Reading a minibinder interface on the host range and adsorption protein

A tryptophan on a helix of the host range and adsorption protein, our target, marks one end of this site. From there a leucine-rich helical face runs toward strands bearing a lysine and a glutamate. Nothing here is measured in a lab: structures and outcomes alike are computed.

Target sequence: MITLKKAGGIGRSLAILWAWERLEKPDDFDDWTEWANHVDRIMDDSELDERLVLSNGEPIGYIAYDFGECIHRIGTIMNISMMVMKPGHKMTREVWSAIRERAVHESCSWVARGQHLPGGHMKTIYTEV

Starting binder, 63 residues: MKISKEDADKIMKALDSIAQAVMKAKGLGIKEKQPILDELQRIEIILEENQEDDDDDDDDDNF

The two are predicted to dock like this:
């Protein structure tokens, strides 16, 4: 059973470690610790809702999001700013279903997430709920 | 048996302090940090499952 549990500082720290394993080392940072502190500061300055993704009570992922509107779409959008799965786990249909249920509960019409593209570009994907 | 909000808050602050120290430790790589944070997260989950509810007056005089 997939649930979304409010994440504390420990949960965010796990997500930072999981994300670092997937990233190419950024040129701006001497080591991953500096990058982790940078991420932590950005998240502390935000008002994102941070959640651990639990599978039968075990942490398998992390999601951070807020809600907004944009001039190009009707209805409230759940904007996913960070979404990371623990190594060995994937974004399954069950995990997506839990995220969509949260969006429906918050009366959103859309879920927006980023997809990294070659050359440092980013594509936003909107899924209607 | 539930843990009081005051005791739970103290324990959570200690867990958070340990997690921050682990994240900042330069002598530990990711392989060493992850199992420590896994155990801290397990403790936090157990604590939250066993602490008093925020809005409930759930003390001993309810018996």
């Amino acid at each position: 059973m997939i649930t979304l549990k409010k994440a504390g500082g420990i949960g965010r720290s796990l997500a930072i470690l999981w994300a670092w394993e997937r990233l190419e080392k950024p040129d701006d940072f001497d080591d991953w610790t500096e990058w982790a502190n940078h991420v932590d500061r950005i998240m502390d300055d935000s008002e994102l809702d941070e959640r651990l993704v639990l599978s039968n009570g075990e942490p398998i992922g992390y999601i951070a999001y807020d809600f907004g509107e944009c001039i190009h779409r009707i209805g409230t959008i759940m904007n996913i700013s960070m979404m990371v799965m623990k190594p060995g786990h994937k974004m399954t249909r069950e995990v997506w279903s839990a995220i969509r249920e949260r969006a429906v509960h918050e009366s959103c019409s859309w879920v927006a997430r980023g997809q990294h593209l070659p050359g440092g570009h980013m594509k936003t994907i909107y899924t209607e709920v | 048996m539930k843990i009081s909000k005051e005791d739970a808050d103290k324990i959570m602050k200690a867990l958070d302090s340990i997690a921050q120290a682990v994240m900042k430790a330069k002598g530990l790589g990711i392989k060493e940090k992850q199992p420590i944070l896994d155990e801290l997260q397990r403790i936090e989950i157990i604590l939250e499952e066993n602490q008093e509810d925020d809005d409930d007056d759930d003390d001993d005089d309810n018996f």

The binder lays its second helix along the site, while M23 from its first helix meets that tryptophan, target W32. Each mutant is compared with the parent, meaning the best design so far. Swaps are always in the binder, and target residues are labelled as such.

1. L40M likely leaves complex formation unaffected. Methionine rests against target I10 just as leucine does, and binder A19 picks up I10 too. One nonpolar side chain seems to stand in for the other, and the parent stays.

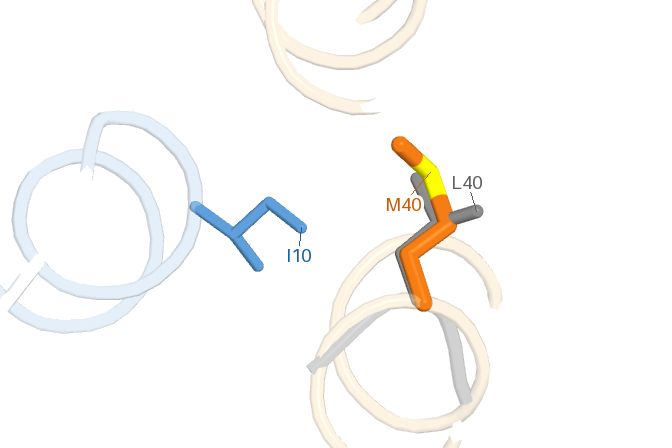
L40M beside target I10, with the old side chain gray, the new one orange and target residues blue. Only one of the repeated predictions is pictured each time, with dashes for its possible hydrogen bonds; some don't hold up in repeat predictions, and the text doesn't count them.

2. Once D38L is introduced, the predicted interaction strengthens greatly. The aspartate on helix 2 only grazes target L14 and K86, whereas leucine settles against target L14 and P59. Binder K33 and Q34 also gain target L17, though L37 and E44 lose contacts. Covering a greasy patch with leucine probably costs much less than stripping water from a carboxylate there. This mutant becomes the parent.

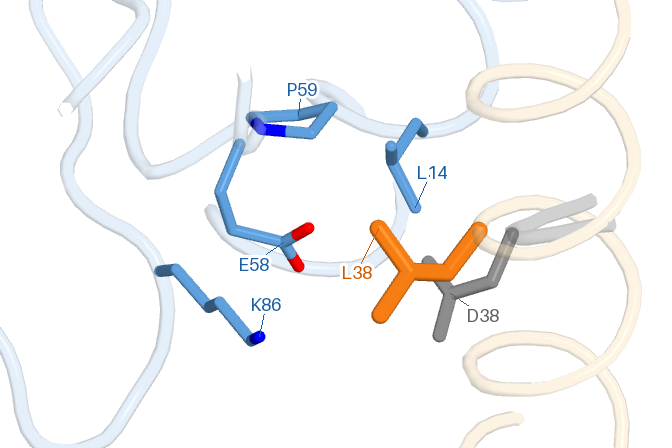
D38L with target L14, E58, P59 and K86.

3. Q34D + L40Y is modelled as a strongly affinity-reducing change. Q34 hydrogen-bonds to target E21 and the L17 backbone while lying against L17 and W18. Aspartate bonds only to target W18 and brings a negative charge close to E21. Y40 still meets target I10. Repulsion is a plausible cause, but the tyrosine may share the blame.

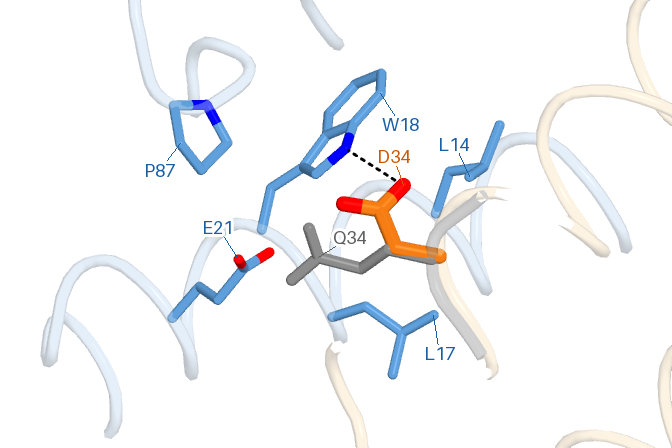
Q34D with target L14, L17, W18, E21 and P87.

4. The predicted affinity with L37V + I45Q about equals the parent's. Valine keeps target L14 and L17 and adds S13. Q45 stays on target K5 but trades L54 and P59 for a hydrogen bond to the G57 backbone. Gains and losses may cancel, and neither swap is kept.

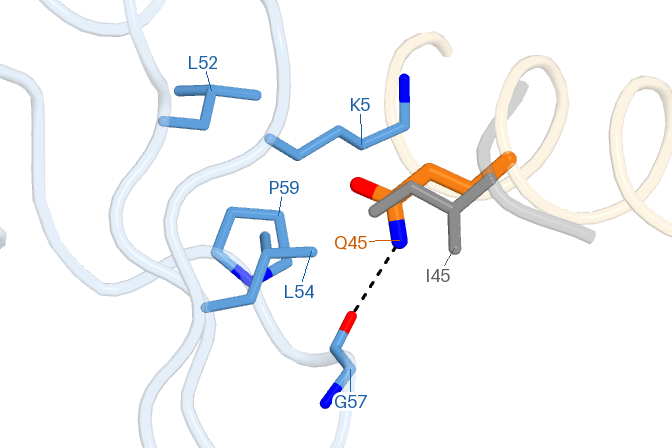
I45Q with target K5, L52, L54, G57 and P59.

5. Q34L + L40E is predicted to be highly detrimental to binding. The complex is too uncertain to read new contacts from. Leucine cannot make Q34's hydrogen bonds, and glutamate puts a charge where L40 meets target I10, so either could be responsible.

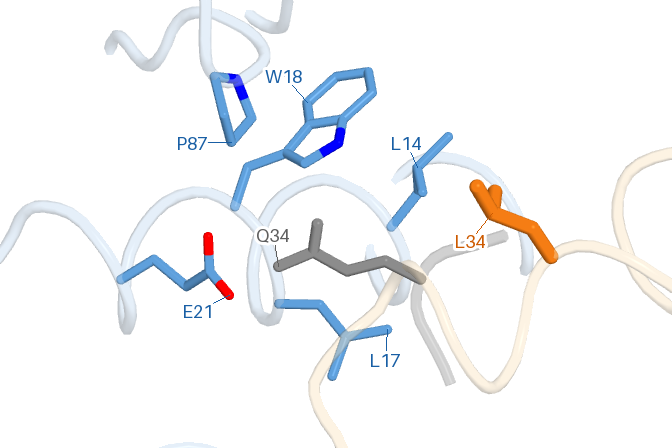
Q34L laid onto the earlier design's pose, with target L14, L17, W18, E21 and P87.

6. D60A likely makes no difference to complex formation. D60, in the binder's acidic tail, merely brushes target R102 and H105, and alanine finds no lasting partner. Binder F63 also lets go of target R102, apparently at no cost. The parent is unchanged.

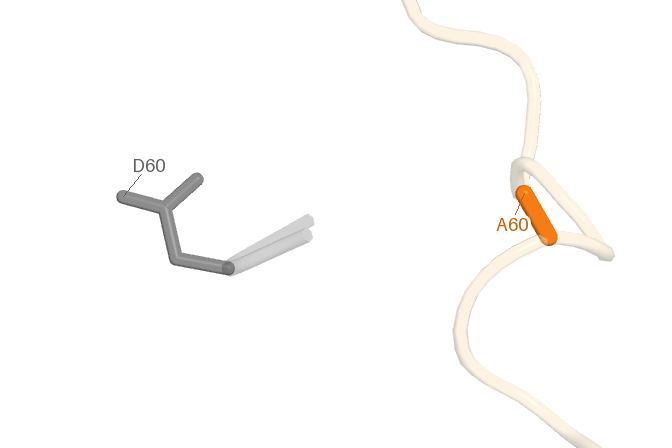
D60A, with the old binder laid onto the new pose and no target residue near enough to draw.

7. With L15R in place, the modelled interaction weakens sharply. Arginine on helix 1 actually makes more contact with target I10 than leucine does, so the local contacts don't explain the loss. Further along, binder Q34 and L37 both leave target L17. Perhaps leucine helps hold the binder's helices in position, and a charged replacement shifts them.

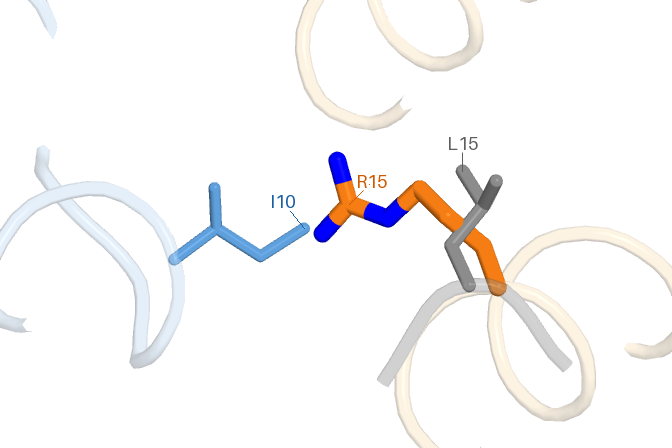
L15R beside target I10.

8. E48Q + F63L comes out affinity-neutral in the prediction. The salt bridge from E48 to target K5 becomes a simple contact, and the last residue of the tail loses target R102. Neither interaction looks essential, which would suit charged partners that water can readily solvate. The parent stays.

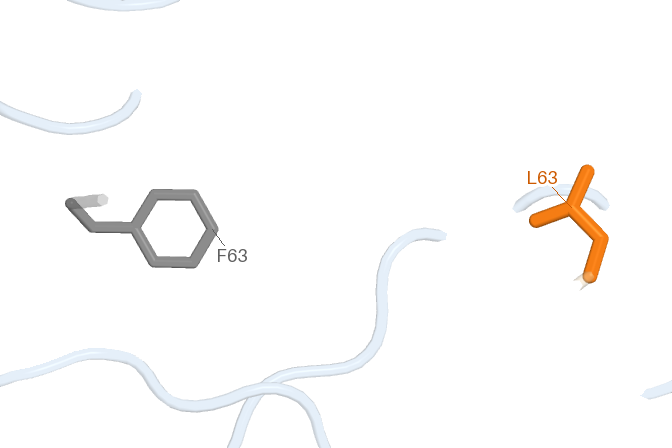
F63L, with the old binder laid onto the new pose and no target residue near enough to draw.

9. The expected affinity with Q34R + Q41M trails the parent's. R34 keeps the bond to the target L17 backbone and forms a salt bridge with E21. M41 keeps target I10, L14 and L52, but loses P59 and glutamine's hydrogen bond to the G11 backbone. The losses at 41 may outweigh the new salt bridge, though the swaps can't be separated.

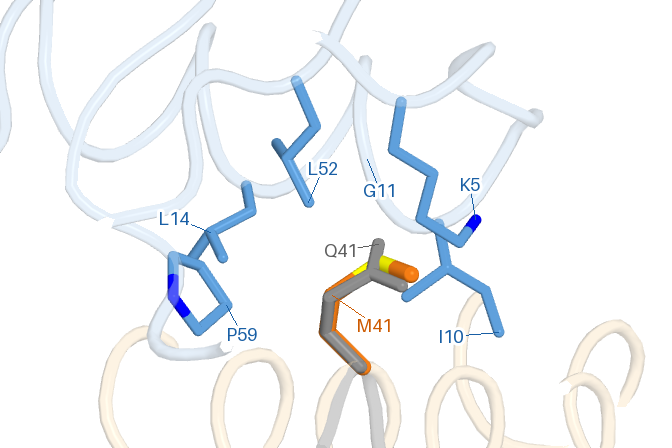
Q41M with target K5, I10, G11, L14, L52 and P59.

10. Applied alone, F63L is predicted to be neutral for binding. The ring's contact with target R102 disappears again, suggesting that the tail contributes little. Since the pair in mutant 8 is also neutral, E48Q probably costs little too. The swap is not carried forward.

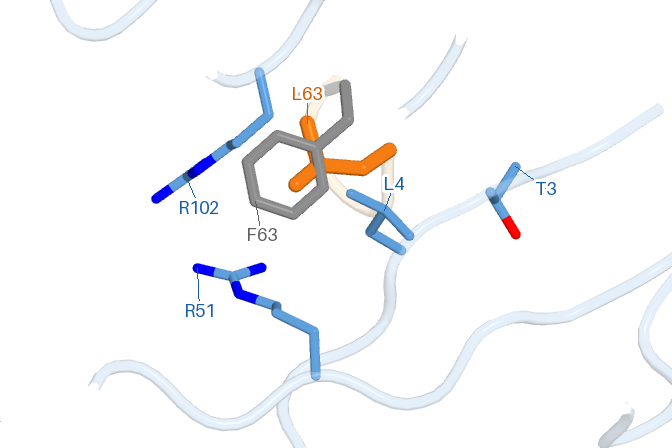
F63L with target T3, L4, R51 and R102.

11. I30K likely disfavors complex formation. Isoleucine, near the start of helix 2, lies against target L17, W20 and W32. Lysine keeps the first two but loses W32, while binder Q34 slips off target L17 and I45 off P59. This aromatic corner appears to suit a compact nonpolar group better than a flexible charged one.

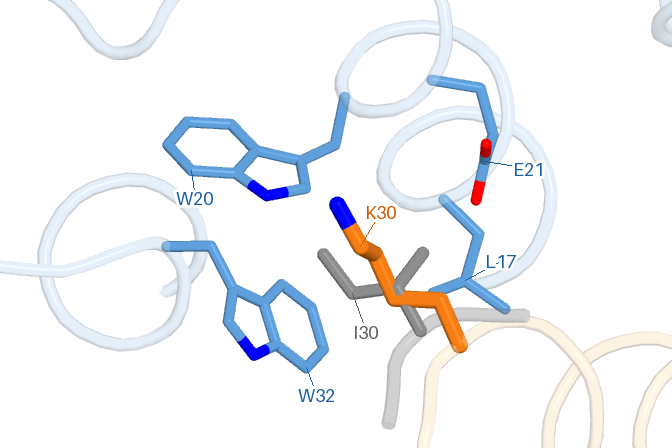
I30K with target L17, W20, E21 and W32.

12. After D16E, the computed interaction persists essentially unaltered. The extra methylene turns a glancing contact with target I10 on the binder's first helix into a fuller one. That is seemingly too small a gain to matter, and the parent stands.

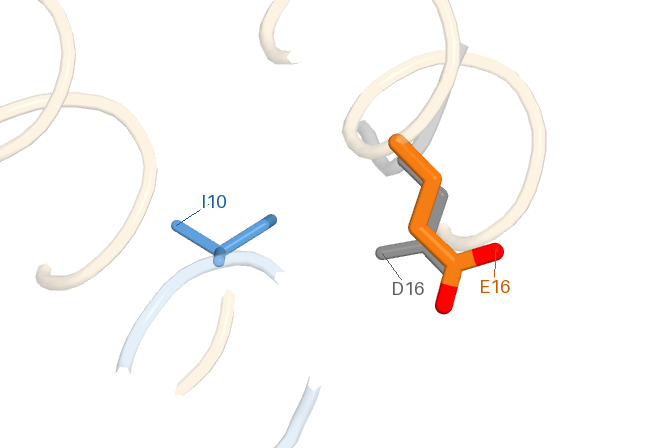
D16E beside target I10.

13. Q41R + F63Y is a large step down in predicted affinity. Arginine reaches the backbone of target K6 and keeps L52, but abandons I10, G11, L14 and P59. Binder Q34 loses target L17 as well, and Y63 has no stable partner. Given the tail's earlier tolerance, a long charged side chain in this nonpolar pocket is the likelier problem, although it is not tested alone.

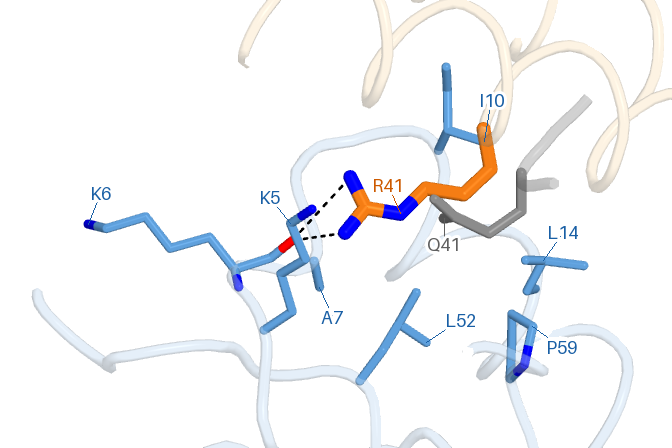
Q41R with target K5, K6, A7, I10, L14, L52 and P59.

14. The modelled affinity with L37V + Q41L exceeds the parent's. Valine holds target L14 and L17 as before. L41 gives up the backbone hydrogen bond and target L14, but sits against I10, G11, L52 and P59. Binder A19 gains target I10 as L40 loses it. Leucine may fit this pocket better than glutamine, and unlike methionine or arginine it keeps target G11 and P59. Neither swap is isolated, so they share the credit and both enter the new parent.

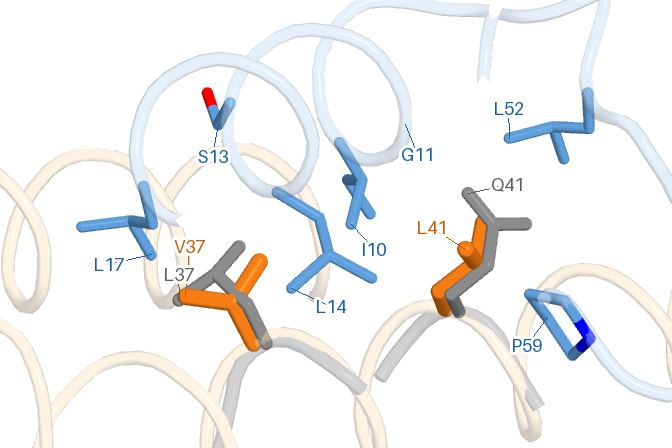
Q41L and L37V with target I10, G11, S13, L14, L17, L52 and P59.

15. M23Q + I30W is expected to harm binding severely. Q23 hydrogen-bonds to target S13 and D40 but leaves L17 and W32. W30 adds a bond to the target L17 backbone, yet also loses W32, and binder L38 comes off target P59. The new hydrogen bonds probably fail to repay the lost nonpolar cover, whichever swap matters more.

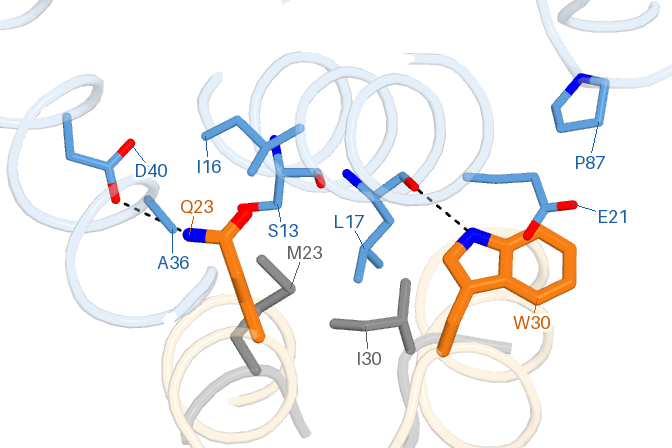
I30W and M23Q with target S13, I16, L17, E21, A36, D40 and P87.

16. D57N likely has no real effect on complex formation. Neither side chain holds on to the target from this tail position, so removing the charge has little to act on. The parent is retained.

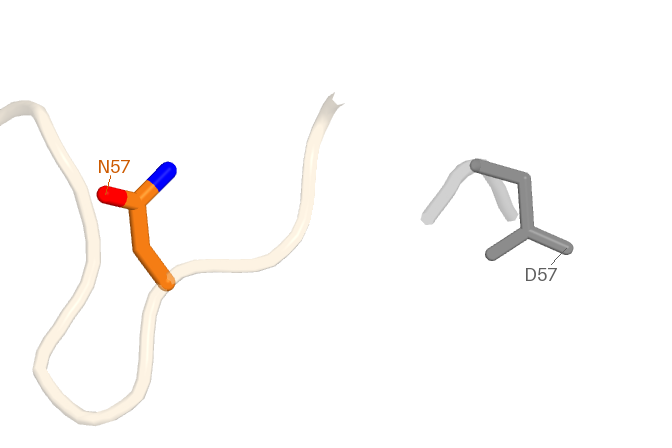
D57N, with the old binder laid onto the new pose and no target residue near enough to draw.

17. Once D16E + G27K is introduced, the predicted interaction stays about level. Either acid at 16 just skims target G9 and I10, and position 27, in the loop between the helices, remains clear of the target. Neither swap is kept.

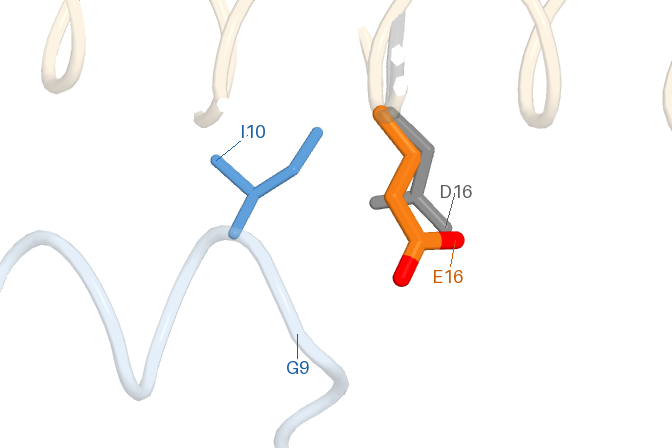
D16E with target G9 and I10.

The best design is mutant 14, carrying L37V + D38L + Q41L. It is predicted to bind far better than the start, with a confidently modelled interface.

Final sequence: MKISKEDADKIMKALDSIAQAVMKAKGLGIKEKQPIVLELLRIEIILEENQEDDDDDDDDDNF

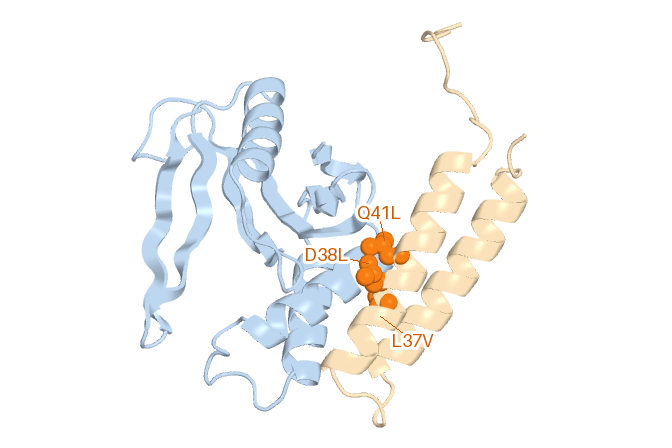
The final complex, with the target pale blue, the binder pale orange and side chains that differ from the start as orange spheres.

So what does this target want? The predictions favor a continuous strip of medium-sized nonpolar side chains. Binder M23 and I30 cover target L17 and W32, V37 covers L14 and L17, L38 spans L14 and P59, and L41 sits among I10, G11, L52 and P59. Leucine at 38 is the clearest single gain. Glutamine at 34, bonded to the target L17 backbone, looks worth keeping, though every replacement is tested alongside another swap. Salt bridges from R42 to target E58 and E48 to target K5 line the edge, and the latter appears optional.

The predictions disfavor positive charge at 15 and 30, and probably at 41. They also argue against uncovering target W32 and, less firmly, against acids at 34 or 40. The tail and connecting loop tolerate most changes tried, but offer no predicted gain.